# A minibinder against the reductase component of 4-hydroxyphenylacetate 3-monooxygenase

Target sequence: MLERTRLDPISYRDAMSRLAGHVQLITAANGGERRGVTVTASCSVSDSPPTVLVCLNGANPRNDVFVRGDSFALNLLGDEHRALAHAFSGRDQLDMDRRFALGQWTQLATGSPILVNATAAFDCRLIEVKTIATHLVLFGEVVDVALGPTRPPLIYVDRGYHSL

Starting binder: DDDDDSREDRLERLRRNREKAAKLNKEEIDDALEEYKKLKKENKGNKKYDDKELAEIITIFSDSDDYLYDLMLKAIKKAR

Predicted complex (target, then binder):
């Protein structure tokens, strides 16, 4: 039975915990510095042209790597990538080089890091950044894609990692 | 042409908004400690969460990164 509840931070997070998200890594490399972050807040904006958006916490100056340059990539994770997801969320408290060492990386058109065994990867040119509330919204035109083998996707829902 | 979103303008907007975002994140931490107490009190599914798991659980819906995760982990340990 659907019930109204008052809007507050706890009820909002409870509601959002029910929204299943495909777990991804957003990655970029600029000026000899690379960064990756585990995210679920992304979506396709348009097919014409191919365009996506991704949300990142705006308080972290380390995320300036994503804005300083012209590109980023989105790497869709499968069930076997839980360790990568933990590492890139900061849970394992590894420095960035050690986080990247847990995977194998290549490049497509932009030079952004592409996870070799991703379920799919979207290589993006950064076209716009908006700031709102606590977050940055990065808009990327997809300029290249790679597809990996079909595999169960890694999902975040109900405050935990799951696979289909 | 595309001067509206130059790299310099983009970085200046980020800098201006970073202080606001940091203030909002600190306010979020107090609310998230209430969620931490709820999760710990309810002992949902009889699963025992350590502090790192609770910090990740609480912050991941906002596509949190190591900055918010570290702040949340410190707040959880202080609230023990």
């Amino acid at each position: 039975m659907l019930e109204r509840t008052r809007l507050d931070p706890i009820s909002y997070r409870d509601a959002m915990s029910r929204l299943a998200g495909h777990v991804q890594l957003i990655t970029a490399a600029n000026g000899g510095e690379r960064r990756g972050v585990t995210v679920t807040a992304s979506c396709s904006v348009s097919d014409s042209p191919p365009t996506v958006l991704v949300c990142l916490n705006g308080a972290n100056p380390r995320n300036d790597v994503f804005v300083r340059g012209d590109s980023f990539a989105l790497n869709l994770l499968g069930d076997e990538h839980r360790a990568l997801a933990h590492a890139f969320s900061g849970r394992d408290q590894l420095d960035m080089d050690r986080r990247f060492a847990l995977g194998q990386w290549t490049q497509l058109a932009t030079g952004s890091p592409i996870l070799v065994n991703a379920t799919a990867a979207f290589d993006c040119r950064l076209i716009e950044v908006k700031t709102i509330a606590t977050h940055l919204v990065l808009f990327g035109e997809v300029v290249d894609v790679a597809l990996g083998p079909t595999r169960p996707p890694l999902i975040y829902v109900d405050r935990g990692y799951h696979s289909l | 042409d595309d001067d509206d979103d130059s790299r310099e303008d983009r970085l200046e907007r980020l800098r201006r908004n970073r202080e606001k975002a940091a203030k909002l994140n600190k306010e979020e931490i107090d609310d998230a400690l209430e969620e931490y107490k709820k999760l710990k009190k309810e002992n949902k599914g009889n699963k025992k969460y350590d502090d790192k798991e609770l910090a990740e659980i609480i912050t991941i819906f906002s596509d949190s990164d190591d900055y918010l995760y570290d702040l949340m982990l410190k707040a959880i340990k202080k609230a023990r």

The 80-residue binder starts with helix 1 lying across a hydrophobic patch (target V67, L126, V129 and L136) bordered by the acidic target D64 and D70. Helix 2 reaches target Y156 and R159, the following loop meets target V39 to A41, and helix 3 faces target N60, R35, R91 and R99.

Nothing here is measured in a lab: all structures and effects on binding are computed predictions. Each design is made from the best one so far, called the parent.

## Helix 1 and the loop

The first design is R10->Y/Y67->W. Binder R10 rests on target V67, L126 and V129, while Y67 in helix 3 covers target A59 and N60. With these mutations, predicted binding comes out weaker than for the parent, and they are dropped. The variant cannot be placed reliably, so its contacts are unknown. Either bulky ring may fit poorly.

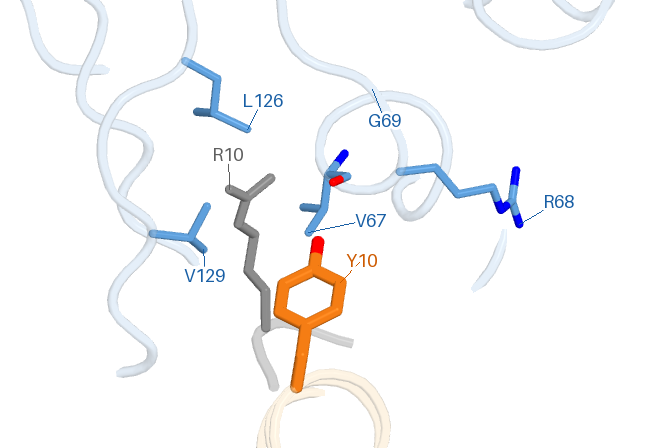
R10->Y laid onto the parent's pose, with the old side chain gray, the new one orange and target residues, including V67, L126 and V129, blue. Here and below, any dashes link polar atoms that lie close in one sampled model; only those that persist from model to model count as bonds in the text.

R7->K/D63->L changes a helix 1 arginine that touches target R68 and pairs with target D70, and a loop aspartate hydrogen-bonded to target T40 and A41. In this variant, the modelled bond with the target is about as strong as in the parent, which stays. K7 keeps the salt bridge, and L63 settles against target V23, T38, Y156 and Y161. Hydrophobic contact may compensate for the lost hydrogen bonds.

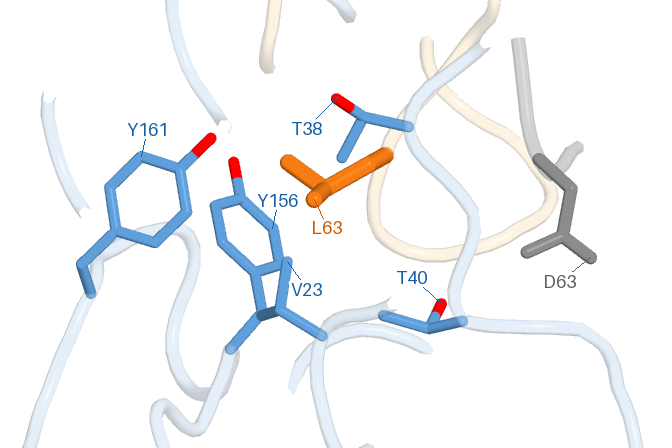
D63->L, with the parent laid onto the new pose, near target V23, T38, Y156 and Y161.

In L11->I/D65->P, the helix 1 leucine only grazes target V67 and R68, while the loop aspartate hydrogen-bonds to target N60 and N63. Here predicted binding suffers, and the parent is retained. No trustworthy pose emerges. Proline could both remove those hydrogen bonds and constrain the loop, though its effect cannot be separated from that of I11.

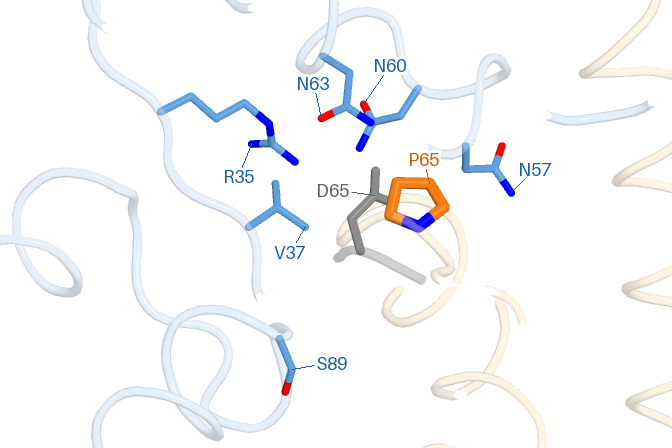
D65->P near target N57, N60 and N63.

A22->Q/D63->G replaces a helix 1 alanine just within reach of target A59 and removes the loop side chain lying along target V39, T40 and A41. The pair is a predicted gain for binding and is carried forward. Q22 hydrogen-bonds to the backbone of target A59, and binder R18 to that of target G58, while G63 makes almost no contact. The benefit may come from these bonds, a more flexible loop, or both.

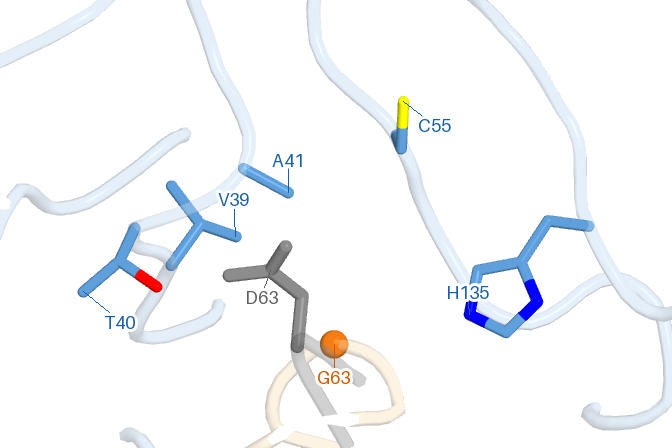
D63->G beside target V39, T40, A41 and H135.

D5->Q/N25->A alters two hydrogen-bonding residues in helix 1: D5 reaches the backbone of target V129, and N25 reaches target N57. The change appears inconsequential for predicted binding and is not kept. Q5 has no lasting partner and A25 merely brushes target A59, suggesting that neither bond is essential.

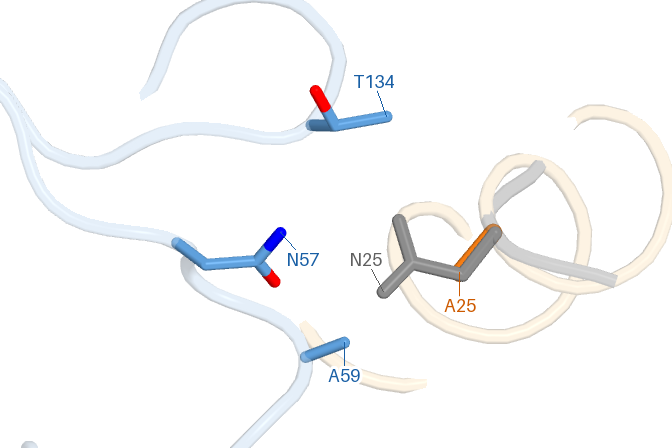
N25->A near target N57, A59 and T134.

## Along helix 1 and at the start of helix 3

L14->V/D66->E shortens a helix 1 residue seated on target V67 and L136 and lengthens a helix 3 acid paired with target R35, R62 and R99. Compared with the parent, this binder shows a gain in predicted affinity and takes its place. V14 keeps both hydrophobic partners, E66 still pairs with target R35 and R99, and binder R15 gains a salt bridge to target D64. The smaller valine may let helix 1 seat better, but neither mutation is tested alone.

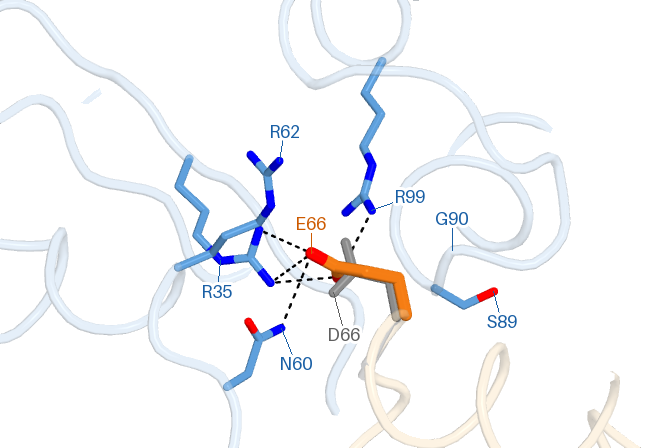
D66->E among target R35, N60, R62 and R99.

N17->H/E28->Q lies within helix 1, where N17 leans on target T131 and E28 skims target R13. With this pair, computed binding comes out about equal to that of the parent, which stays. H17 adds contact with target I132 and a hydrogen bond to the backbone of target A133, while Q28 has no steady partner. The two effects could be small, or could cancel.

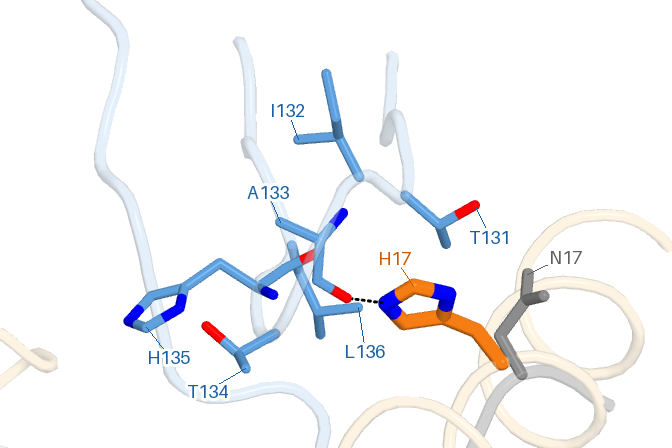
N17->H beside target T131, I132, A133 and L136.

N17->H/I57->L repeats the mutation beside target T131, now with a change to a helix 2 residue resting on target R159. In this variant, the predicted bond is about as strong as in the parent, and neither mutation is kept. H17 makes the same contacts, and L57 largely withdraws from target R159. Similar results in two pairings suggest that the histidine's extra contacts add little.

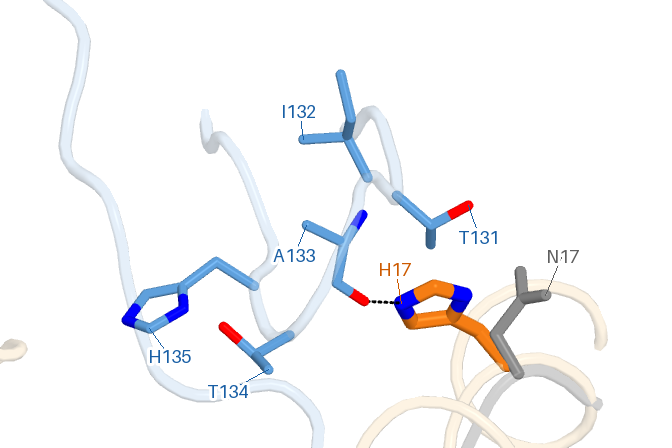
N17->H with target T131 through H135.

Q22->M/A32->Y replaces the glutamine bonded to the backbone of target A59 and a helix 1 alanine that scarcely reaches target R13. Modelled binding is essentially unaffected, so the parent stands. M22 still touches target A59 but loses the hydrogen bond, and Y32 lies against target R13. Either that bond matters little or the tyrosine makes up for it.

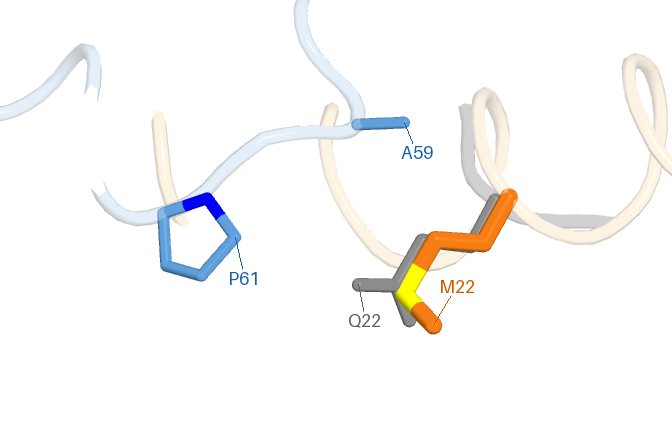
Q22->M next to target A59 and P61.

K38->W/E66->D removes a helix 1 lysine paired with target D14 and shortens the acid facing target R35 and R99. The combination is predicted to be binding-neutral and is not adopted. W38 contacts target I10 and R159, and D66 regains target R62. Either acid seems to suit this basic patch, which hints, without proof, that V14 contributed to the earlier gain.

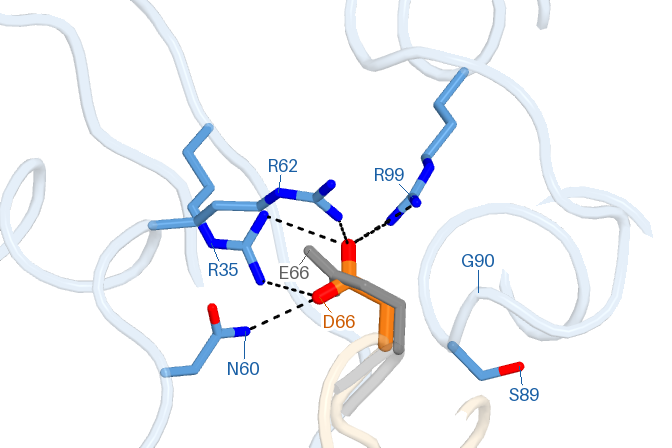
E66->D among target R35, N60, R62 and R99.

## Helix 2, the loop and their neighbours

D31->R/D65->H replaces two acids: D31 in helix 1 touches target P9, and D65 in the loop hydrogen-bonds to target N60 and N63. The pair appears detrimental to predicted binding and is dropped. R31 still touches target P9, but H65 loses both bonds. Both designs that replace D65 fare worse, so a small hydrogen-bond acceptor probably suits this asparagine-rich spot, although each carries a second mutation.

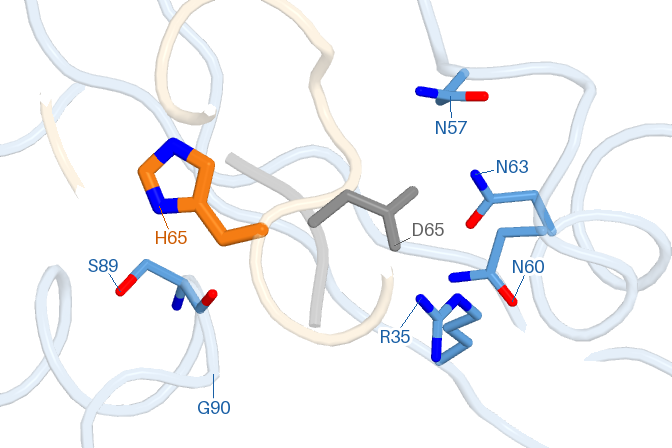
D65->H near target N57, N60, N63 and S89.

In T59->E/L73->K, the helix 2 threonine has no steady target contact, and the helix 3 leucine only brushes target Q93. Relative to the parent, this binder shows a gain in computed affinity, and both mutations are kept. E59 forms a salt bridge with target R91, binder I60 settles against target R13 and R159, and K73 remains peripheral. An acid plausibly suits these arginine-rich surroundings, though a polar residue at 73 may also help.

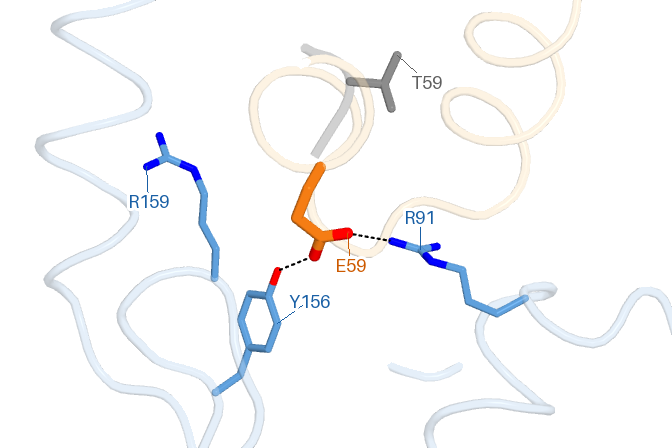
T59->E, with the parent laid onto the new pose, near target R91, Y156 and R159.

N25->V/F61->E changes the asparagine bonded to target N57 and a helix 2 phenylalanine nestled against target P9, I10 and R13. With these mutations, predicted binding comes out far weaker than for the parent, which stays. V25 touches target T134, E61 makes little contact, and binder E59 and I60 lose their arginine partners. Since position 25 has already tolerated alanine, the likelier cause is the exchange of a large nonpolar ring for a charge.

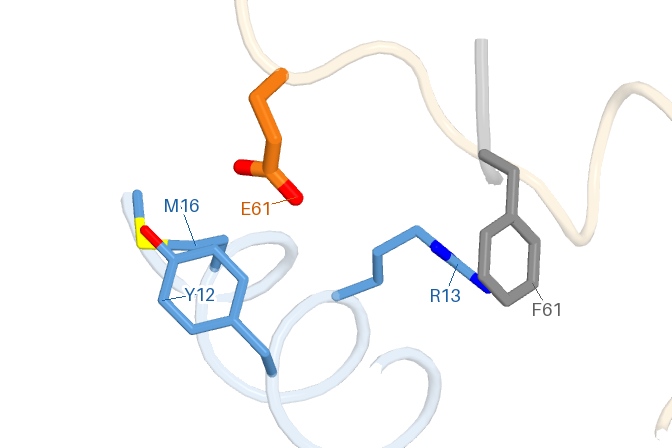
F61->E, with the parent laid onto the new pose, beside target Y12, R13 and M16.

R7->A/E59->M replaces the binder's salt-bridge partners for target D70 and R91, respectively. In this variant, the modelled bond is much weaker than in the parent, and it is discarded. Neither new side chain makes more than glancing contact, and binder I60 leaves target R13. Lost charge pairing is the likely reason, consistent with lysine being tolerated at position 7, but each mutation's share is unknown.

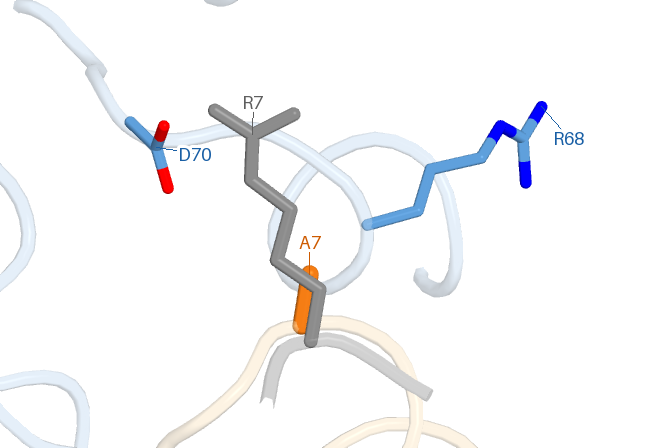
R7->A beside target R68 and D70.

N25->V/S64->I again replaces the partner of target N57, along with a loop serine that hardly reaches target S89, R91 and Y156. Predicted binding improves, and this design becomes the parent. V25 makes little contact, whereas I64 fits against target T38, V39, T40 and Y156. Covering that surface with a hydrophobic side chain probably explains the gain, which comes even though binder E59 loses its salt bridge. The result also strengthens the case that F61->E, rather than V25, caused the earlier loss.

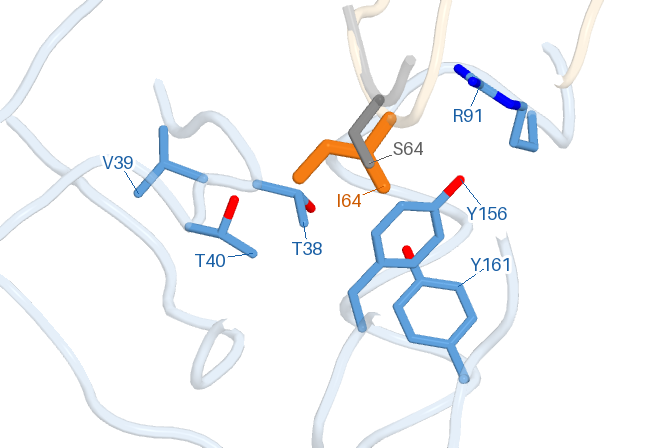
S64->I with target T38, V39, T40 and Y156.

## Around target A59

Y67->V/Y69->I exchanges two helix 3 rings for branched side chains. Binder Y67 covers target A59 and N60 and hydrogen-bonds to the former's backbone, while Y69 rests on target R91. The pair is a large predicted loss for binding and is not kept. V67 touches target N57 and N60 but leaves target A59, and I69 touches target S89 and R91. Smaller side chains may cover this surface less well, though the earlier loss with W67 suggests that size alone may not suffice.

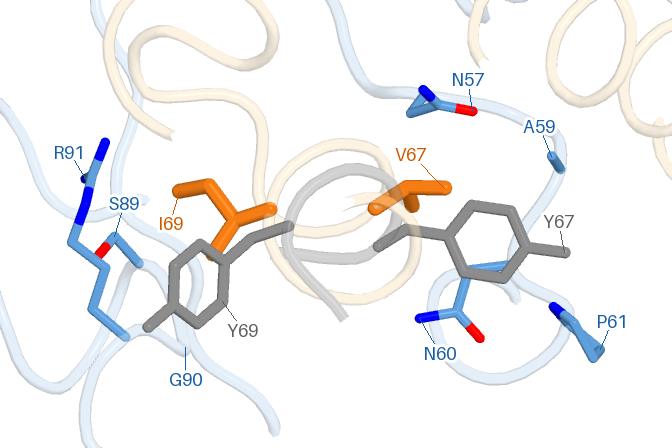
Y67->V/Y69->I near target N57, A59, N60, S89 and R91.

L11->M/R18->M changes two helix 1 residues facing target D64: L11 touches it and R18 forms a salt bridge with it. R18 also lies along target A59 and P61 and hydrogen-bonds to the backbone of target G58. The pair appears highly detrimental to predicted binding, so the parent stands. The variant has no dependable pose from which to read contacts. Methionine cannot reproduce arginine's polar bonds, making R18->M a plausible cause, but both designs that alter L11 also fare worse.

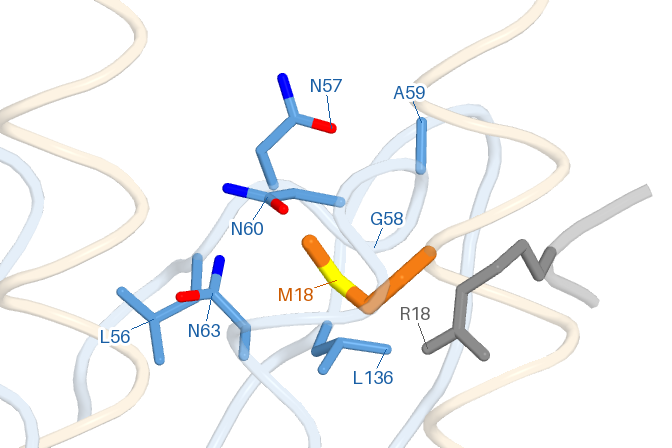
R18->M laid onto the parent's pose, near target N57, G58, A59 and N60.

## The whole interface

The best design carries L14->V/A22->Q/N25->V/T59->E/D63->G/S64->I/D66->E/L73->K. It is predicted to bind far better than the starting binder, and its interface is modelled with confidence.

Best design: DDDDDSREDRLERVRRNREKAQKLVKEEIDDALEEYKKLKKENKGNKKYDDKELAEIIEIFSGIDEYLYDLMKKAIKKAR

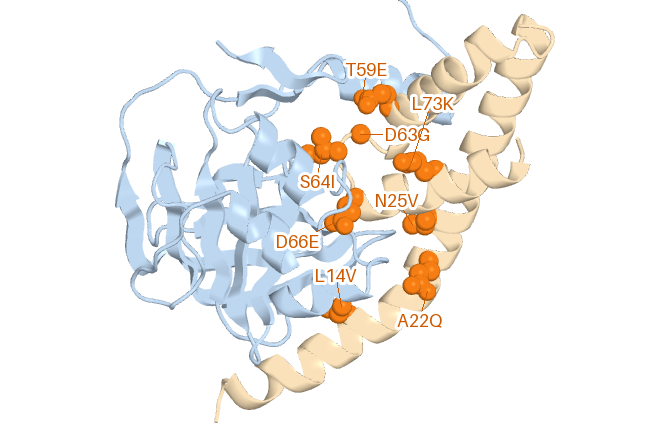
The whole final complex, with the target pale blue, the binder pale orange and side chains that differ from the start as orange spheres.

Because mutations come in pairs, preferences at single positions are inferences. On helix 1, the predictions favor positive charges at binder 7, 10 and 18 facing target D70 and D64, with leucine at 11 and a compact hydrophobic residue at 14 against target V67 and L136. On helix 2, they favor nonpolar I60 and F61 around target R13, and perhaps an acid at 59, although its salt bridge does not persist.

In the loop, the favored combination is glycine at 63, a hydrophobic residue at 64 against target V39 and Y156, and aspartate at 65 beside the target's asparagines. Helix 3 does best with an acid at 66 facing target R35 and R99, and tyrosines at 67 and 69. Binder positions 17 and 25 seem tolerant. The predictions argue against removing the charge at 7 or 18, putting tyrosine at 10 or an acid at 61, replacing D65, or shrinking both helix 3 tyrosines.